# Side-chain changes in a minibinder directed against an Agaricomycetes hydrophobin

The target is a hydrophobin from Agaricomycetes, or possibly one domain of it: MMLKAQLAVLLPMISSAIAICPGFNFGVGNVIPLGNGVNRWNVYNSNCDVVDGLTTNQNPCTSGTFGCTPPPILFNRYTNSFTGLIYNCRPDPNSGRCGNDVISVCCRNDGN

The starting design is a minibinder of 68 residues: DMALSLRQYKVYDRLIAIFQHALLEAAALRESGSDLERAERLEAKAERVKGKVRRTQMYIQRLSAAEQ

Modelled complex:
């Protein structure tokens, strides 16, 4: 490990602060293909907890969960499945990753 | 296995729903100022369920890694 444990308590606690999408409420992961035309997307909070998601064999843009640009598809809106609140999404250079899931867009409530 | 992964995502989404509904009910109770003890119990339930969600997520990730 490090030199010794003198700052080990501080460093691990600090590293748990912001995991993804600084300045945003949520991050949407990359597509997870499940086979037979079924795809999954996870929605994470800033600490990489999965707090929502979509599994569908249809166009994800027609699901109600995500809004999209014209092709090539990029999610530009997220509607939370539990509150119905709408968040605007965009790529961000600091979006990050949750484990092996690279965050594709970051989403925040722009006054709604 | 694709069938196993789909089953795990269904379990996962049910757990997420339980977690989110507990937090929403607790927030409503706190906003109204009534039954704060129930709000605390719901928040504790939400934390336990969040642990189950994280364990399910780790299991799904191991299945995905093994498929490589």
């Amino acid at each position: 490990m490090m030199l010794k444990a003198q700052l080990a308590v501080l460093l691990p606690m600090i590293s748990s602060a912001i995991a993804i999408c600084p300045g945003f409420n949520f991050g949407v992961g990359n597509v997870i293909p499940l086979g037979n035309g079924v795809n999954r997307w996870n929605v994470y909070n800033s600490n990489c907890d999965v707090v929502d998601g979509l599994t569908t064999n249809q166009n994800p843009c027609t699901s109600g969960t995500f809004g999209c640009t014209p092709p090539p598809i990029l999610f530009n809106r997220y509607t939370n499945s539990f509150t119905g609140l709408i968040y605007n999404c965009r790529p961000d250079p600091n979006s990050g990753r949750c484990g092996n899931d690279v965050i594709s867009v970051c989403c925040r409530n722009d006054g709604n | 296995d694709m069938a196993l992964s789909l089953r795990q995502y269904k379990v996962y989404d049910r757990l997420i729903a339980i977690f989110q509904h507990a937090l929403l009910e607790a927030a409503a109770l706190r906003e109204s100022g009534s039954d704060l003890e129930r709000a605390e119990r719901l928040e504790a339930k939400a934390e336990r369920v969040k642990g189950k969600v994280r364990r399910t997520q780790m299991y799904i990730q191991r299945l995905s890694a093994a498929e490589q």

The site spans strands and loops of the target, with the nonpolar Leu34, Val38, Val50, Val51 and Phe82 alongside the charged Arg40 and Asp49. The binder's first helix supplies most of the starting contacts, while its second helix reaches the target's Asp49. All structures and outcomes described here are computed, and none has been tested by experiment. Each mutant is made from and compared with the reference, the best design up to that point, which is initially the starting design.

1. On changing aspartate 13 to glutamate, predicted binding suffers. In the reference, Asp13 on the binder's first helix forms a salt bridge with the target's Arg40, whereas the mutant cannot be placed reliably on the target. Glutamate keeps the charge but adds a methylene group, which suggests that reach matters here and that a negative charge alone is not enough. Aspartate stays.

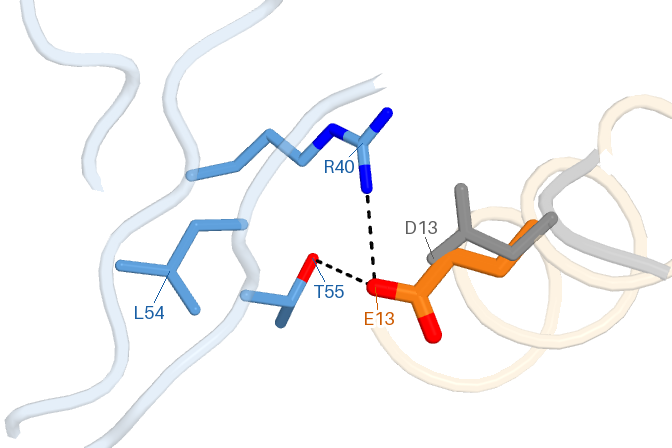
Aspartate 13 to glutamate, with the old side chain in gray, the new one in orange and the target's Arg40, Leu54 and Thr55 in blue. In every panel, a dashed line is a polar contact in that particular model; the discussion ignores those that don't recur across predictions.

2. The binder with methionine 2 changed to asparagine is predicted to match the reference. Its Met2, near the start of the first helix, rests against the target's Leu34 and Gly35, while the shorter, polar asparagine only grazes Leu34. That packing therefore seems to contribute little, and the reference is unchanged.

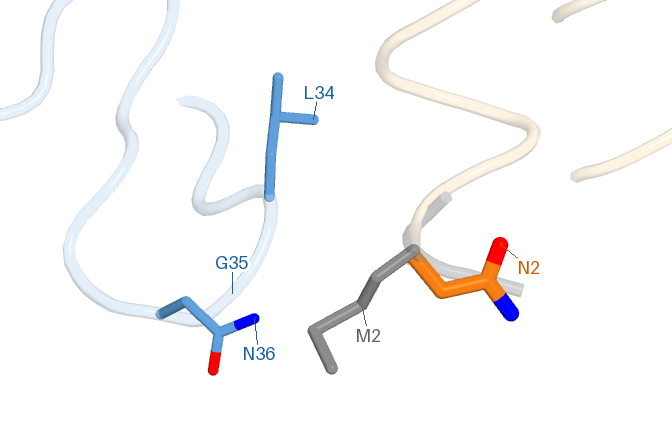
Methionine 2 to asparagine, beside the target's Leu34, Gly35 and Asn36.

3. With isoleucine 16 changed to lysine, interaction with the target is expected to be strongly disfavoured. Ile16, on the binder's first helix, sits against a nonpolar patch formed by the target's Val50, Val51 and Phe82. No dependable bound arrangement emerges for the mutant, plausibly because lysine would bring a charge into a patch that offers little to compensate for lost water. The change is discarded.

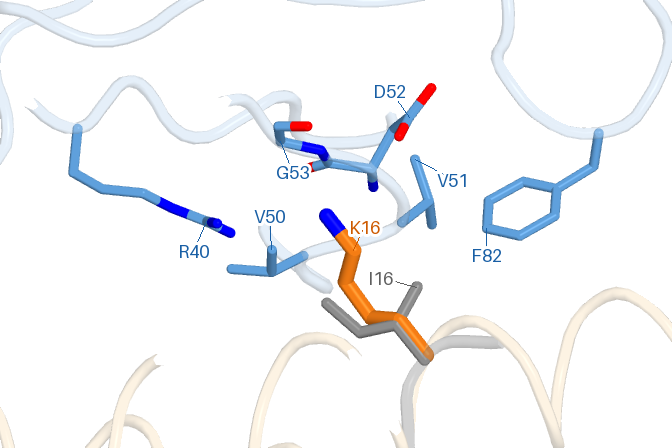
Isoleucine 16 to lysine, laid onto the reference pose near the target's Val50, Val51 and Phe82.

4. Modelled binding by the mutant combining tyrosine 9 to phenylalanine, aspartate 13 to proline and glutamine 57 to isoleucine trails that of the reference by a wide margin. In the reference, the binder's Tyr9 lies against the target's Leu34 and Arg40, and its Asp13 pairs with that arginine. Its Gln57, on the second helix, skims the target's Tyr44, Cys48 and Val50. The mutant's placement is uncertain. Proline removes the charge and tends to disrupt helices, making it a likely cause, but the changes are not separated and none is kept.

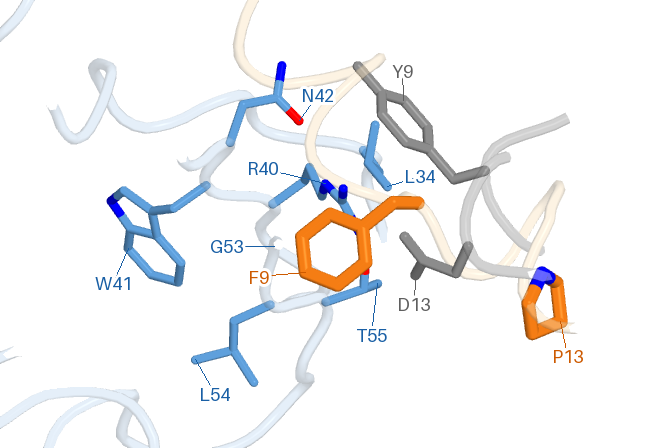
Tyrosine 9 to phenylalanine and aspartate 13 to proline, laid onto the reference pose near the target's Leu34, Arg40 and Asn42.

5. When introduced together, methionine 2 to aspartate, isoleucine 16 to valine and phenylalanine 19 to valine impair predicted binding. The binder's Met2 and Ile16 originally pack at the target's Leu34 and nonpolar patch respectively, and its Phe19, also on the first helix, brushes the target's Val51. The new contacts cannot be assigned with confidence. Valine 16 may fill the patch less fully than isoleucine, although either accompanying change could contribute. All are dropped.

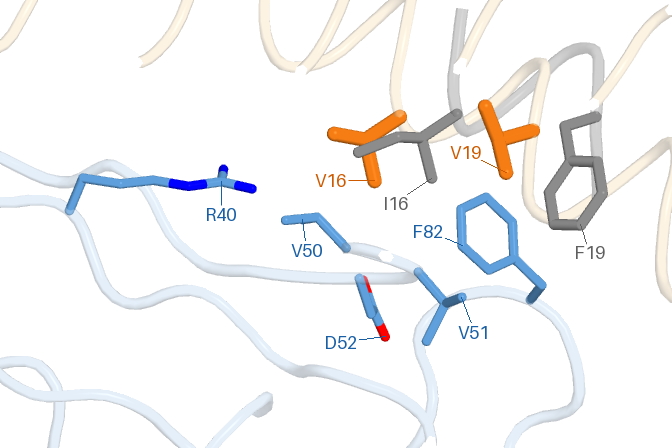
Isoleucine 16 to valine and phenylalanine 19 to valine, with the target's Val50, Val51 and Phe82.

6. On changing tyrosine 9 to glutamine, tyrosine 12 to lysine and glutamine 20 to tyrosine, computed binding suffers greatly. In the reference, the two tyrosines cover the target's Leu34, Arg40 and Val50, while the binder's Gln20 hydrogen-bonds to the backbone of the target's Val51 and leans on its Phe82. The mutant has no well-defined position on the target. Exchanging two rings for flexible polar chains may cost packing, and the new ring may crowd its neighbours, but these effects cannot be told apart. The reference stands.

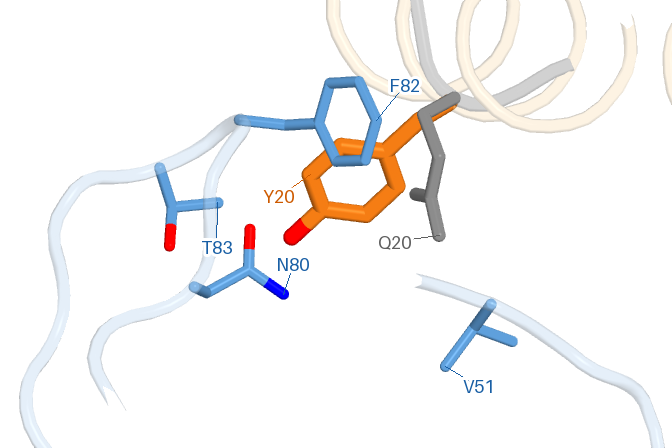
Glutamine 20 to tyrosine, laid onto the reference pose beside the target's Val51, Asn80, Phe82 and Thr83.

7. The binder with isoleucine 16 changed to methionine is predicted to underperform the reference. Isoleucine's packing against the target's Val50, Val51 and Phe82 gives way to an uncertain arrangement. Methionine is nonpolar too, but longer, unbranched and more flexible, so the patch appears to select for shape as well as hydrophobicity. Isoleucine is retained.

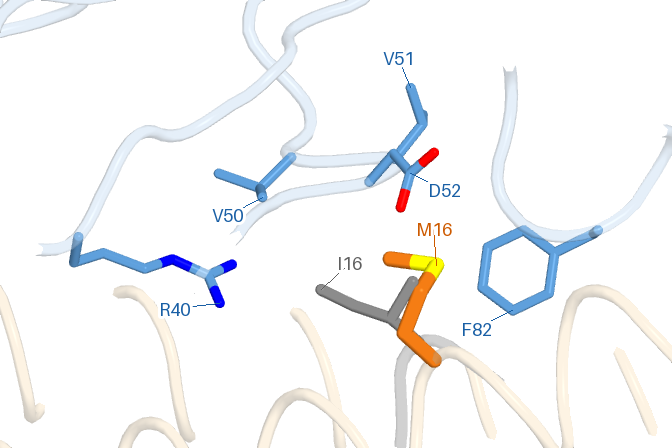
Isoleucine 16 to methionine, near the target's Val50, Val51 and Phe82.

8. With isoleucine 16 changed to tryptophan, interaction is expected to be strongly disfavoured. There is no trustworthy picture of how the mutant meets the target patch that isoleucine covers. A reasonable inference is that the broad, rigid indole does not fit a space suited to a compact aliphatic group. This change is also set aside.

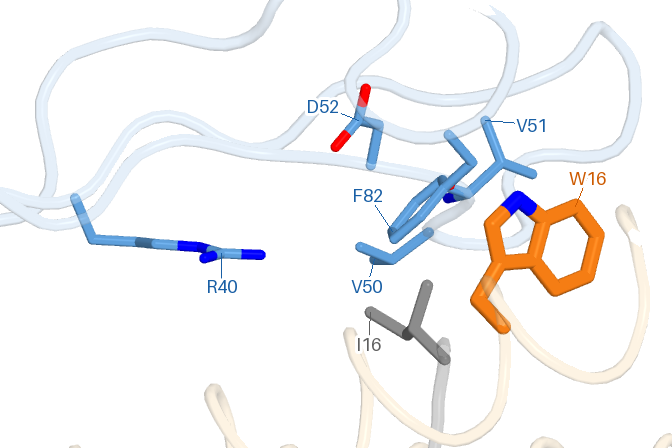
Isoleucine 16 to tryptophan, with the target's Arg40, Val50, Val51, Asp52 and Phe82.

9. Predicted binding by the tyrosine 12 to phenylalanine mutant far surpasses that of the reference. Both rings extend from the binder's first helix onto the target's Val50, so the contacts alone do not explain the gain. Phenylalanine lacks only the hydroxyl group, and may avoid the cost of partly burying that polar group beside a nonpolar side chain. This mutant becomes the reference.

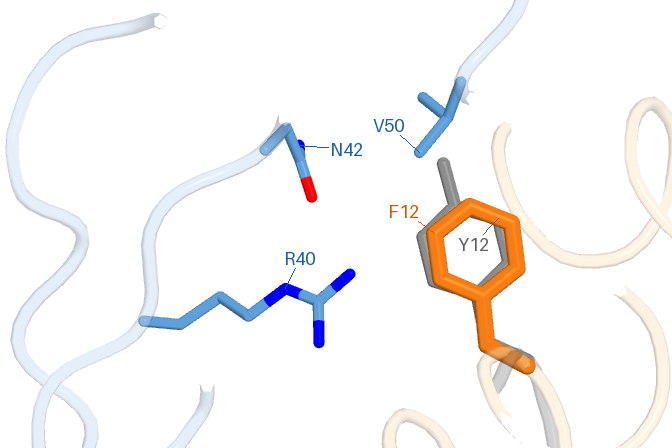
Tyrosine 12 to phenylalanine, beside the target's Arg40, Asn42 and Val50.

10. When introduced into this binder, tyrosine 9 to tryptophan impairs modelled binding. Tryptophan keeps tyrosine's contacts with the target's Leu34 and Arg40 and also reaches its Asn42. Touching more of the target is thus no guarantee of improvement, and the larger ring perhaps sits less comfortably on these strands. The binder keeps Tyr9.

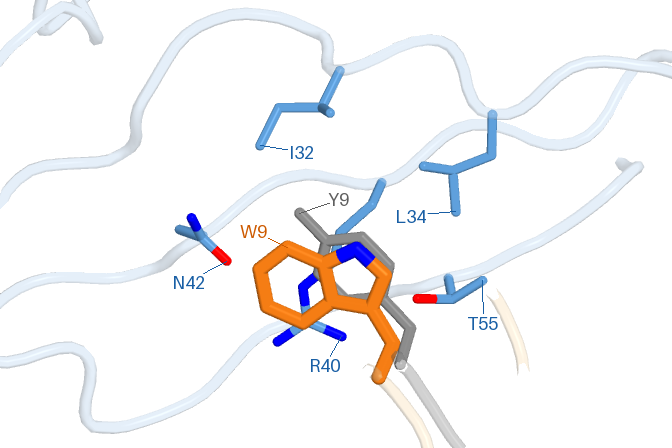
Tyrosine 9 to tryptophan, near the target's Leu34, Arg40 and Asn42.

11. On changing phenylalanine 19 to arginine, predicted binding improves greatly. Neither side chain is in sustained contact with the target in this background. Elsewhere, the binder's Met2 gains packing on the target's Leu34 relative to the reference, and its Gln20 trades the backbone hydrogen bond to the target's Val51 for packing against that residue. These shifts do not clearly account for the result. Arginine may suit an exposed helical position better, or complement the target's acidic residues from a distance. The change is carried forward with Phe12 in the new reference.

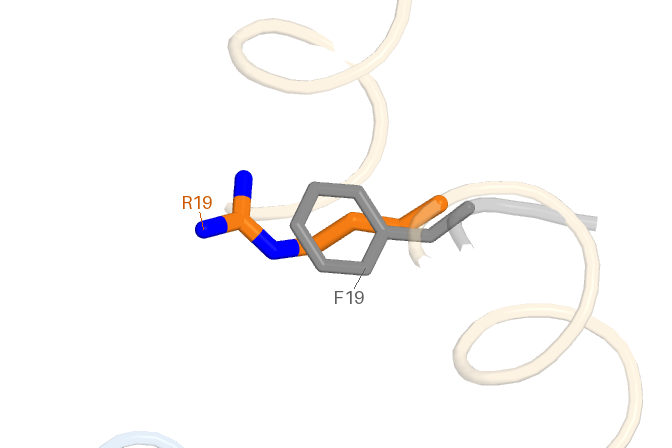
Phenylalanine 19 to arginine, with no target residue near enough to be drawn.

12. The binder combining serine 5 to isoleucine, lysine 50 to arginine and serine 64 to arginine is predicted to outbind the reference. Neither serine has a lasting contact, whereas the new Ile5 on the first helix lightly touches the target's Leu34, and Arg64 on the second lies against the target's Ile32. The binder's Arg50 preserves lysine's salt bridge to the target's Asp49 and adds packing there, as a broad guanidinium group can. The binder's Met2 also gains contact with the target's Val38. No single change can be credited, and all three enter the reference.

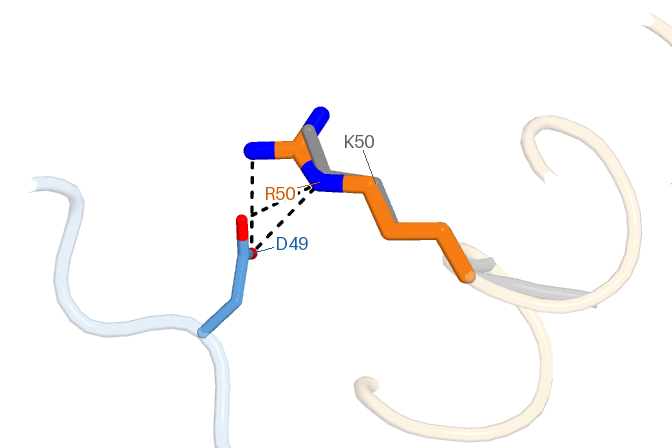
Lysine 50 to arginine, beside the target's Asp49.

13. With alanine 17 changed to tryptophan, interaction is expected to be essentially unaffected. Both side chains meet the target's Phe82 from the first helix. The position apparently has room for a large ring, perhaps because the extra bulk can point toward solvent, but gains nothing from it. Alanine remains.

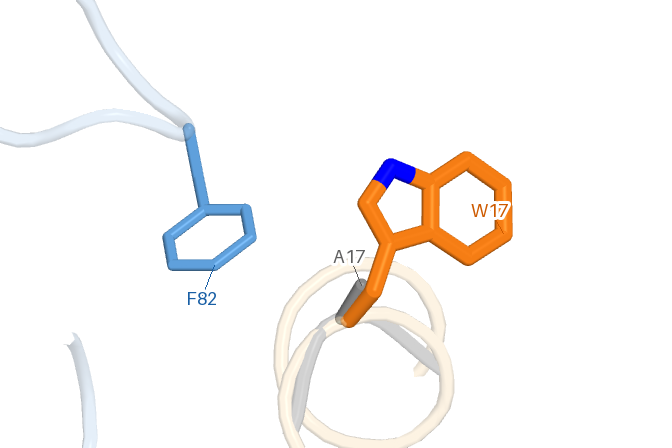
Alanine 17 to tryptophan, next to the target's Phe82.

14. Computed binding by the arginine 64 to glutamine mutant resembles that of the reference. Arginine's packing on the target's Ile32 gives way to glancing contacts with the target's Ile32, Pro33 and Leu34. Neither the positive charge nor the closer packing seems essential at this end of the second helix. The reference keeps Arg64.

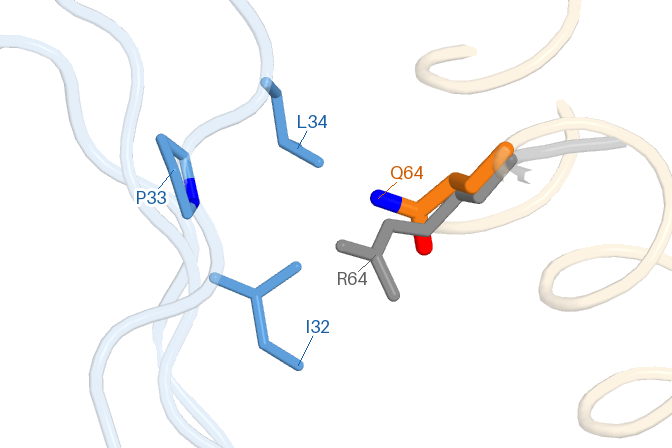
Arginine 64 to glutamine, with the target's Ile32, Pro33 and Leu34.

15. When introduced into this binder, histidine 21 to tyrosine has no appreciable effect on predicted binding. His21, on the binder's first helix, only just reaches the target's Phe82, while tyrosine settles against it. Since several binder side chains already surround that ring, further coverage may add little. The change is not adopted.

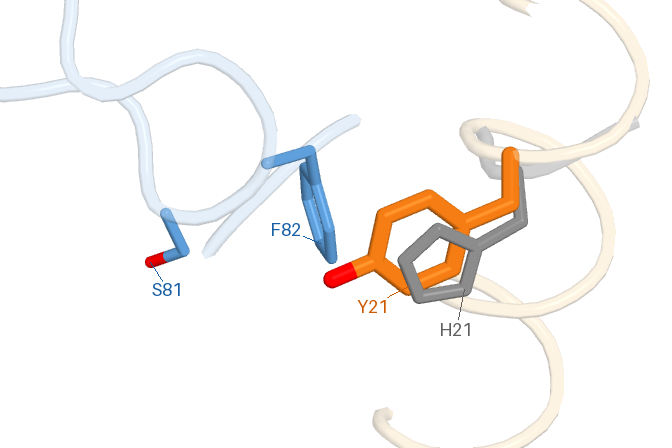
Histidine 21 to tyrosine, near the target's Ser81 and Phe82.

16. On changing isoleucine 16 to threonine, modelled binding suffers. Threonine holds on to the target's Val51 but loses its Val50 and Phe82, and new packing between the binder's Leu6 and the target's Leu34 does not make up the difference. Threonine is branched like isoleucine but smaller and polar, suggesting that branching must come with enough nonpolar volume. The binder retains Ile16.

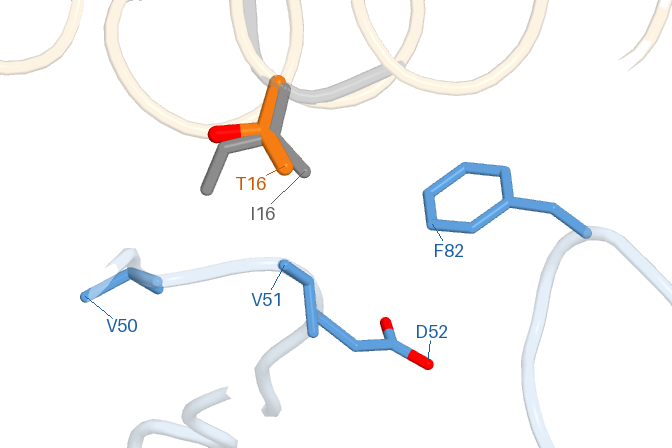
Isoleucine 16 to threonine, with the target's Val50, Val51, Asp52 and Phe82.

17. The binder with isoleucine 5 changed to leucine is predicted to match the reference. Leucine rests more fully on the target's Leu34, which isoleucine merely brushes. The two are alike in size and hydrophobicity and appear interchangeable here, so the reference is unchanged.

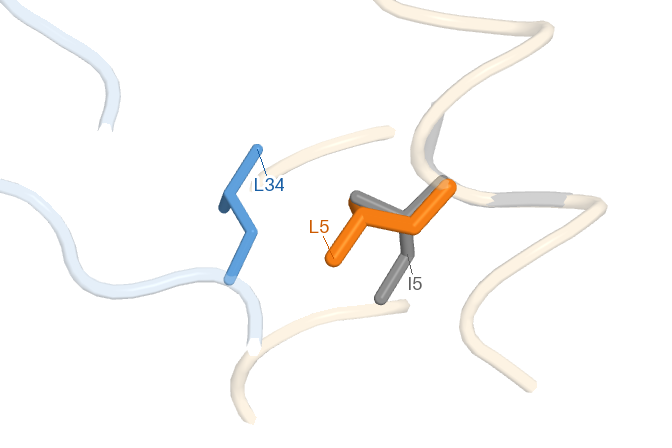
Isoleucine 5 to leucine, beside the target's Leu34.

The best design overall is mutant 12, which is predicted to bind far better than the starting design. It carries serine 5 to isoleucine, tyrosine 12 to phenylalanine, phenylalanine 19 to arginine, lysine 50 to arginine and serine 64 to arginine.

Its sequence is: DMALILRQYKVFDRLIAIRQHALLEAAALRESGSDLERAERLEAKAERVRGKVRRTQMYIQRLRAAEQ

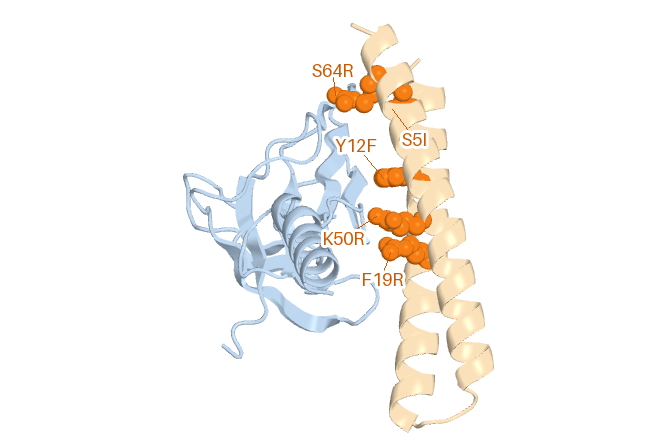
The whole final complex, with the target in pale blue, the binder in pale orange and the side chains that differ from the start as orange spheres.

Against this hydrophobin, the predictions favour a closely fitted nonpolar face flanked by salt bridges. At its centre, the binder's Ile16 covers the target's Val50, Val51 and Phe82, and its Phe12, much preferred to tyrosine, lies against the target's Arg40 and Val50. The binder's Tyr9 spans the target's Leu34 and Arg40, while its Ala17, Gln20 and Leu24 gather around the target's Phe82. The favoured charges are a short acidic side chain at binder position 13, facing the target's Arg40, and basic ones at positions 50 and 54, facing its Asp49, although position 54 is never varied. Away from direct contact, arginine is strongly preferred to phenylalanine at binder position 19.

The predictions disfavour charged, polar, unbranched or bulky replacements for the binder's Ile16, as well as glutamate at position 13 and tryptophan at position 9. Proline at position 13 is probably best avoided too, though it is seen only alongside other changes. Binder positions 2, 5, 17, 21 and 64 each tolerate the single change tried, and closer packing at any one of them brings no clear predicted benefit by itself.